Q: The target is ClpS, the ATP-dependent Clp protease adapter protein from Rhizobium: MGSKDGALKPKTATKPRLKRPRLYKVILVNDDYTPREFVILVLRAVFRMSEETGYRVMMTAHKLGTCVVVVCARDIAETKASEATDLAKDAGFPLMFTTEPEE

The starting nanobody, numbered sequentially along the chain, is: QVQLQESGGGLVQPGGSLRLSCAASGRNIGFYSMGWFRQAPGKGREFVASIDFLGSKTDYTDSVKGRFTISRDNAKNTMYLQMNNLKPEDTATYYCARLRYRGGRLILGNADHWGQGTQVTVSS

A: Every structure and outcome here is a computed prediction, with nothing measured in a lab.

Q: What do the nanobody edits F31Q in CDR1 and G103L in CDR3 do?

A: Predicted binding is greatly reduced, so the starting design remains the parent, the best so far. Its F31 lies against the target's F38, L41, V42, A45 and L87, while G103 only grazes target Y33. Polar glutamine probably suits that hydrophobic patch poorly, but the variant has no reliable pose, and either edit could be responsible.

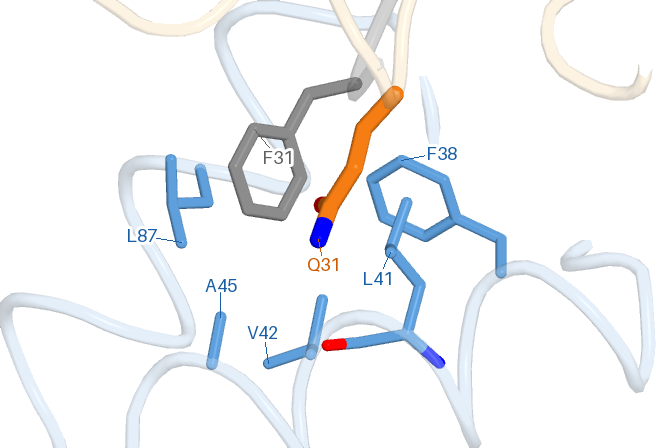
F31Q laid onto the parent's pose beside target F38, L41, V42, A45 and L87, with the old side chain gray, the new one orange and the target blue. Dashes in these pictures mark polar contacts in a single prediction; some don't hold up in repeat predictions, and the text doesn't count them.

Q: What about F31L with R98E in CDR3?

A: This design falls far behind in the prediction, and its placement is uncertain. Leucine is hydrophobic but lacks the broad ring of F31. R98E puts a negative charge where arginine brushes the target's acidic D90, so repulsion may contribute too.

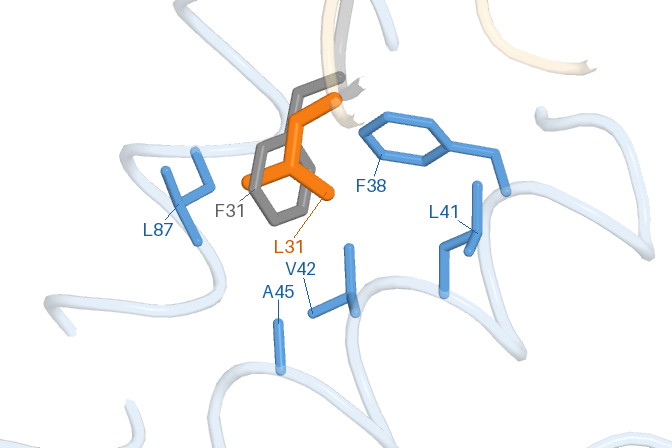
F31L with target F38, L41, V42, A45 and L87.

Q: And L54S in CDR2 with R100T in CDR3?

A: Predicted binding improves, and this becomes the parent. S54 hydrogen-bonds to target E37, plausibly a better partner for a carboxylate than the leucine that rested there. T100 gives up arginine's hydrogen bonds to the target backbone at K89 and D90 and sits against A91. Binder F53 also reaches target F93, while binder R27 and Y32 lose touch with target L87 and A91, respectively. Neither edit can take the credit alone.

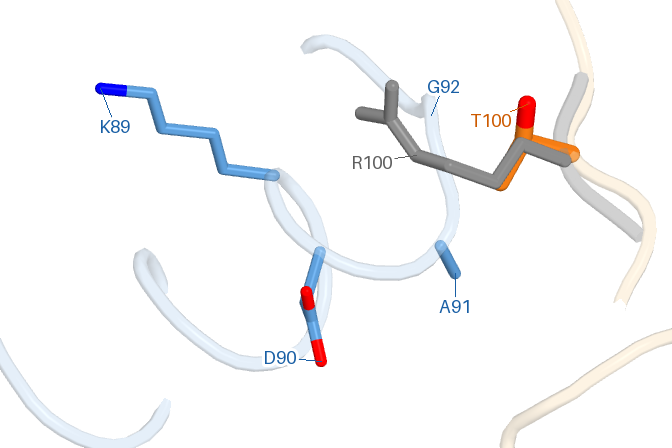
R100T with target K89, D90, A91 and G92.

Q: How does F31R fare alongside Y101N in CDR3?

A: The modelled interaction gets much weaker, with no dependable pose. Arginine brings charge to the hydrophobic patch under F31. Y101 makes a backbone-to-backbone hydrogen bond with target A91 and leans on G92 and F93; asparagine could keep that bond in principle, but has no ring to offer.

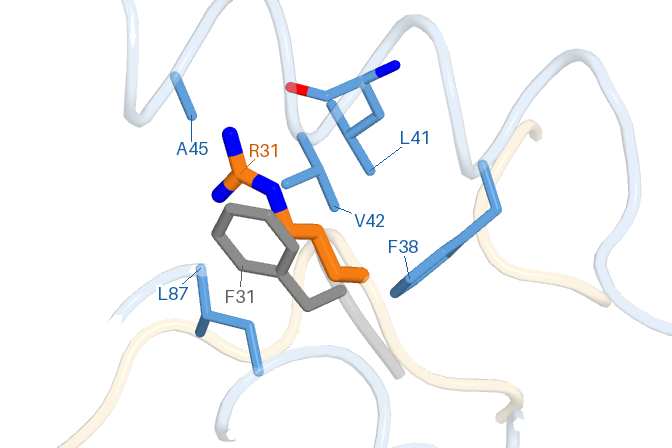
F31R laid onto the parent's pose, with target F38, L41, V42, A45 and L87.

Q: What happens with F53L in CDR2 and R102P in CDR3?

A: Computed binding drops sharply, and the nanobody cannot be placed with confidence. The parent's F53 spans target P35, E37, F38 and F93, a surface leucine may cover less well. R102 only skims target G92, but proline could distort the backbone next to binder Y101.

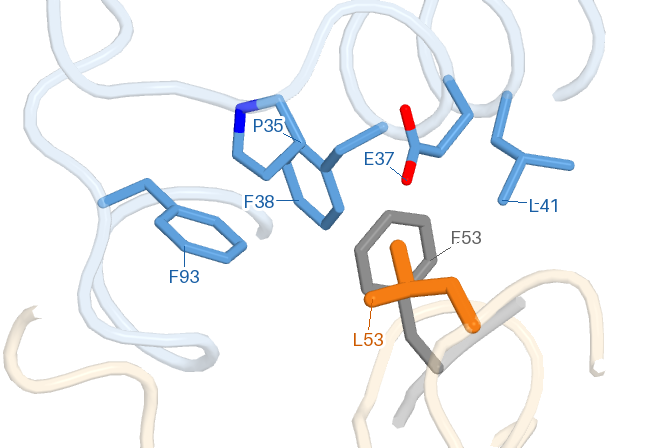
F53L with target P35, E37, F38, L41 and F93.

Q: What comes of M34L in CDR1 with G103R?

A: The design comes out ahead in the prediction and is the new parent. R103 rests against target Y33, which glycine hardly reached, and arginine's flat, charged end generally suits an aromatic ring. Binder residue 34 has no consistent target contact before or after, though it could act indirectly. Binder Y32 loosens its contact with target D90.

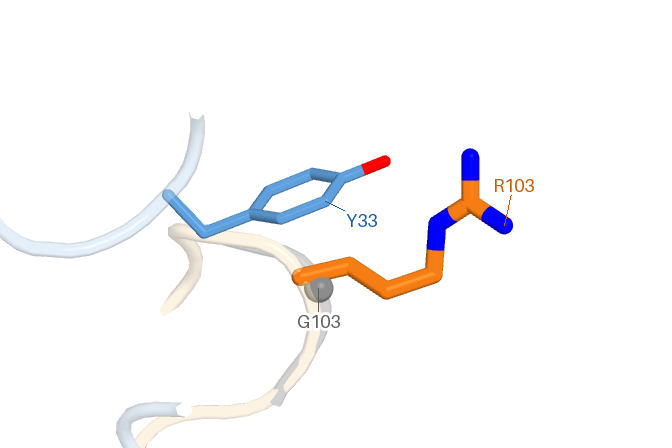
G103R with target Y33.

Q: What about two CDR1 edits, R27K and F31A?

A: Predicted binding is reduced. A31 still meets target F38 and L87 but loses L41, V42 and A45, probably leaving the patch underfilled. K27 lacks even arginine's faint contact with target D90. Binder N28 picks up target L87, while binder R98 loses the hydrogen bond it makes to the D90 backbone in the parent.

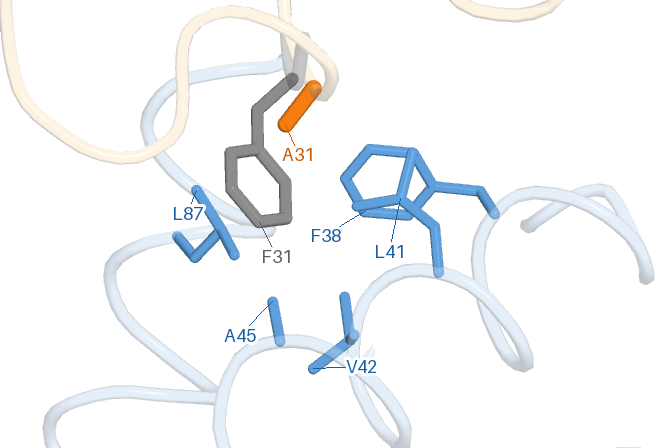
F31A with target F38, L41, V42, A45 and L87.

Q: And S54N with Y101S?

A: Computed binding goes down a long way. N54 hydrogen-bonds to target E37, which serine only brushes in this parent. S101 still touches target F93 but loses G92 and the backbone bond to A91, and binder R98 loses its bond to target D90. The tyrosine side chain may help hold the loop where those bonds can form.

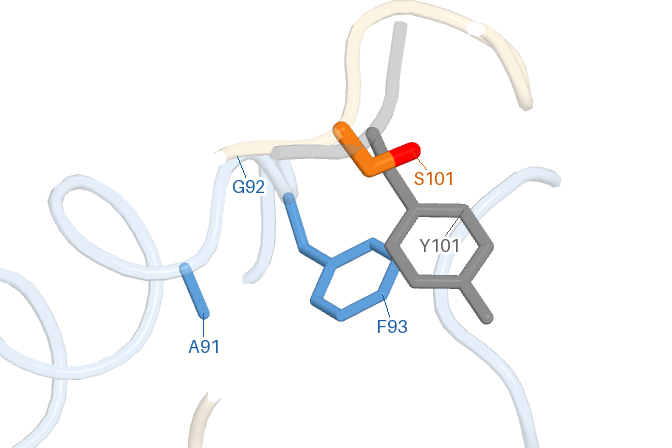
Y101S with target A91, G92 and F93.

Q: How do F31Y and R102L turn out?

A: They leave the design behind the parent in the prediction. Y31 keeps target F38, L41, A45 and L87 but misses V42, perhaps because its hydroxyl fits poorly in a hydrophobic site. L102 loses arginine's light touch on target G92, while binder Y32 moves against target D90.

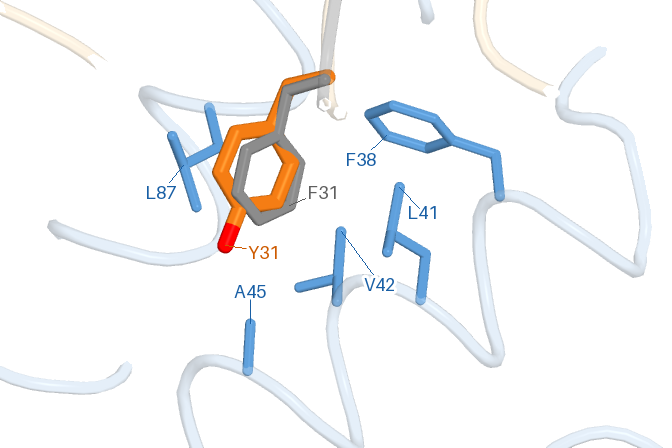
F31Y with target F38, L41, V42, A45 and L87.

Q: What if G30L in CDR1 is paired with G104Y in CDR3?

A: The modelled interaction is far weaker. L30, like glycine, only grazes target L41. Y104 goes beyond glycine's faint contact with target Y33 to lie against Y33, F93 and P94, and binder Y32 gains target D90. However, binder R98 loses its bond to D90 and T100 leaves target A91. Replacing flexible glycines may reshape the loops at the expense of existing contacts.

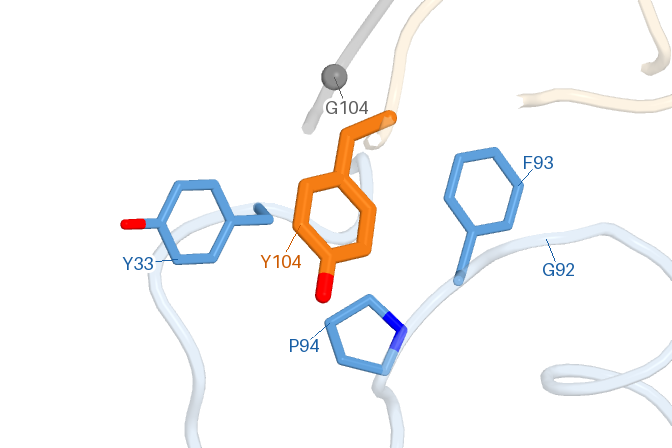
G104Y with target Y33, G92, F93 and P94.

Q: What is the result of F31W with F53I?

A: Predicted binding falls steeply, and no trustworthy pose emerges. Both original phenylalanines touch target F38, from neighboring patches. Tryptophan may be too bulky for one and branched isoleucine the wrong shape for the other, although both are hydrophobic.

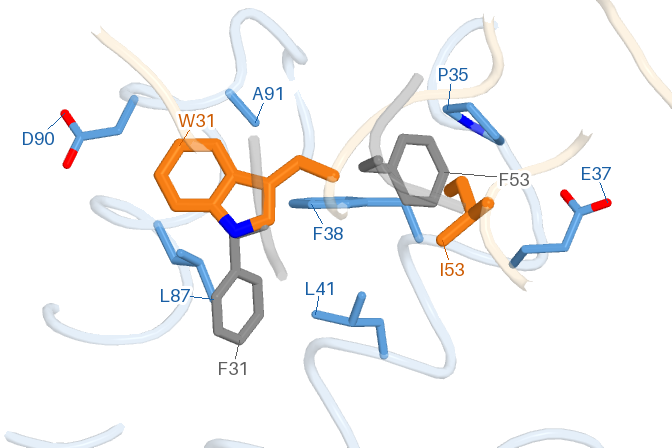
F31W and F53I with target P35, E37, F38, L41, L87, D90 and A91.

Q: And R27I with F31Y?

A: This pair lands far behind in the prediction, without a settled pose. Isoleucine removes the positive charge near target D90, and tyrosine again adds a hydroxyl at the hydrophobic patch. F31Y cost less alongside R102L, which suggests that binder residue 27 matters more than its faint contact implies.

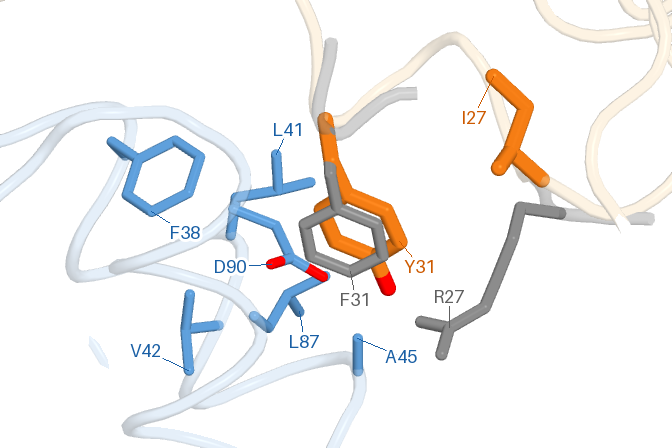
F31Y and R27I with target F38, L41, V42, A45, L87 and D90.

Q: What do T100R and I107D, both in CDR3, do?

A: Predicted binding is essentially unchanged, and the parent stays. R100 restores the hydrogen bonds to the target backbone at K89 and D90, and lies against D90 as well as A91, threonine's partner. Binder residue 107 stays clear of the target in both forms. Either the extra bonds add little or the aspartate offsets them.

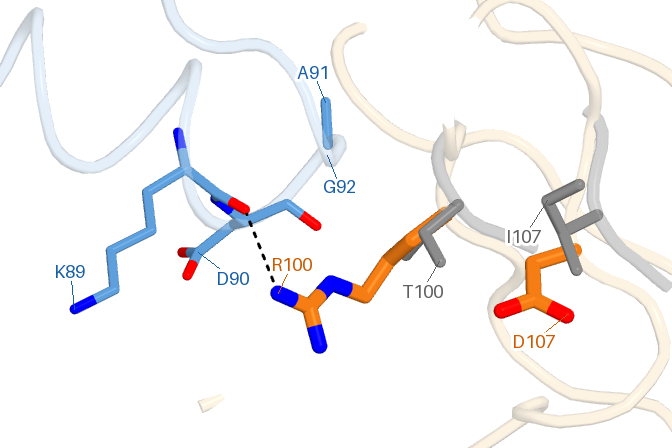
T100R and I107D with target K89, D90, A91 and G92.

Q: How about Y32N in CDR1 with R98S?

A: Computed binding is much lower, and the pose is unresolved. In the parent, Y32 brushes target D90 and R98 hydrogen-bonds to its backbone. Both replacements are smaller and polar, so they might remove support there or within the nanobody's loops.

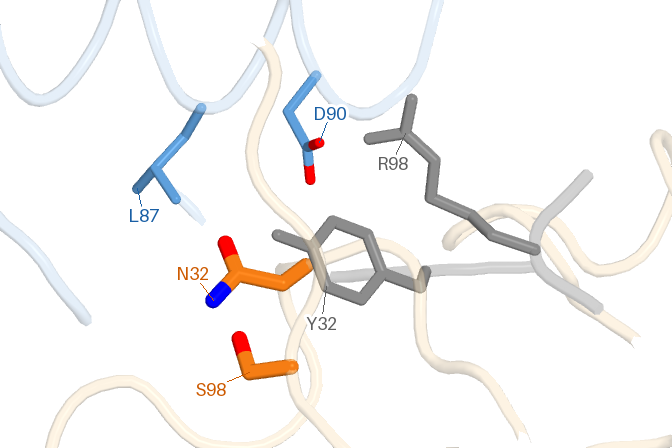
Y32N and R98S with target L87 and D90.

Q: What about F53W with Y101F?

A: The modelled interaction weakens greatly, leaving no credible pose. The original residues both touch target F93. Tryptophan may crowd the surface around target P35 and F38, while F101 lacks only tyrosine's hydroxyl. Keeping both positions aromatic is not enough in this pair.

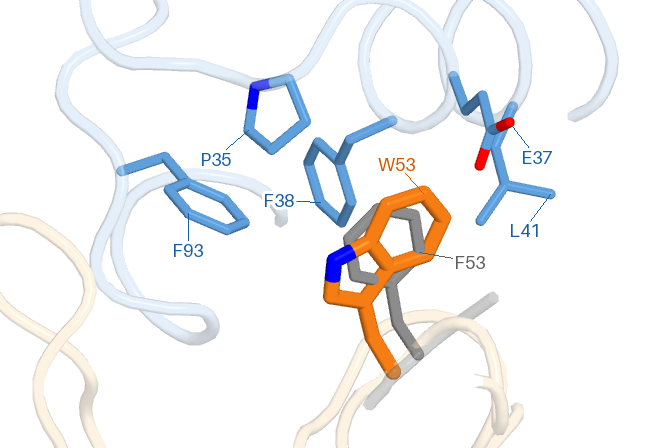
F53W with target P35, E37, F38, L41 and F93.

Q: And R98W with T100K?

A: Computed binding goes down. W98 loses the hydrogen bond to target D90 and finds no lasting replacement. K100 only skims target D90, A91 and G92, whereas threonine sits snugly on A91. Binder Y32 gains D90 and A91, but F31 loses target F38, hinting that the interface shifts.

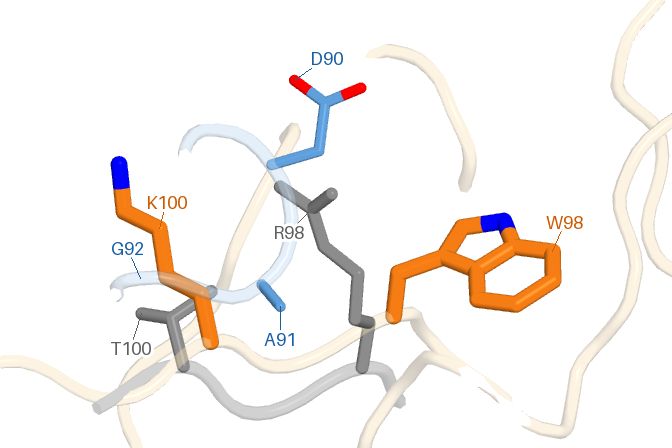
T100K and R98W with target D90, A91 and G92.

Q: What happens when Y32M accompanies R98S?

A: Predicted binding is greatly improved, making this the parent. Neither new residue holds a contact with the target, so tyrosine's light touch on target D90 and arginine's backbone bond both go, while binder R27 settles against D90. These contacts hardly explain so large a gain. The design with Y32N and R98S differs only at binder position 32, so methionine is strongly favored over asparagine alongside S98, perhaps because it supports the loops better.

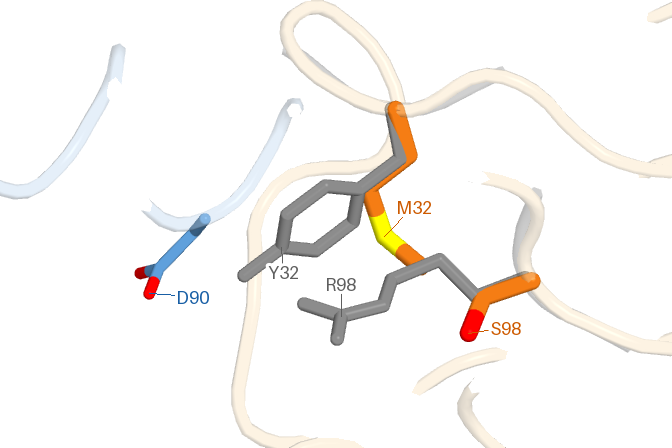
R98S and Y32M with target D90.

Q: How does R27Y fare with F31M?

A: The design comes out far behind in the prediction. Y27 hydrogen-bonds to target D90 and touches L87, but lacks arginine's complementary charge. M31 keeps target F38, L41, V42 and L87 and loses A45, while binder F53 gains L41. The contacts change modestly for such a drop; the lost charge or the lost rigid ring could matter.

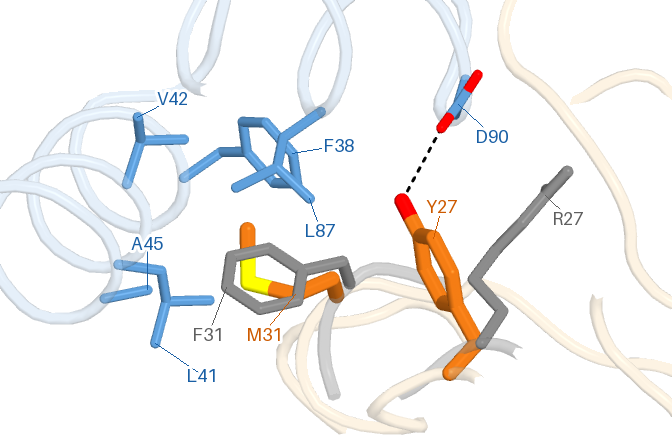
F31M and R27Y with target F38, L41, V42, A45, L87 and D90.

Q: Which design is best overall?

A: The one carrying Y32M, M34L, L54S, R98S, R100T and G103R. It is far ahead of the start in predicted binding and has a confidently modelled interface. Its sequence is: QVQLQESGGGLVQPGGSLRLSCAASGRNIGFMSLGWFRQAPGKGREFVASIDFSGSKTDYTDSVKGRFTISRDNAKNTMYLQMNNLKPEDTATYYCASLTYRRGRLILGNADHWGQGTQVTVSS

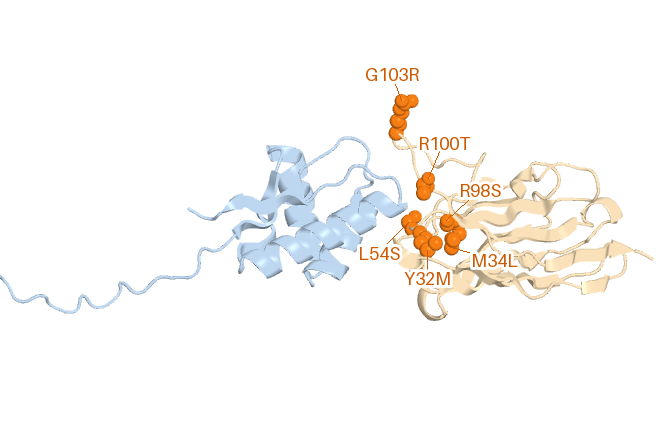
The final complex, with the target pale blue, the binder pale orange and side chains that differ from the start as orange spheres.

Q: What does this target want from a binder?

A: The predictions favor phenylalanine at binder 31, covering the target's helical patch of F38, L41, V42, A45 and L87, and another at 53, across target P35, E37, F38 and F93. They favor tyrosine at binder 101, lying on target G92 and F93 with its backbone bonded to A91. Every design that changes one of these falls behind, though always with a second edit present.

Around that core, they favor binder R27 by the target's acidic D90, and threonine, or possibly arginine, at binder 100 against target A91. Binder M32 with S98 seems to help indirectly. Binder S54 near target E37 and R103 near target Y33 arrive in improved designs, but neither is a firm contact in the final model.

The predictions discourage polar, charged, smaller or bulkier substitutes for the core aromatics, asparagine at binder 32 alongside S98, and large side chains replacing both G30 and G104. An added hydrogen bond or contact is not expected to help if it unsettles the rest of the interface.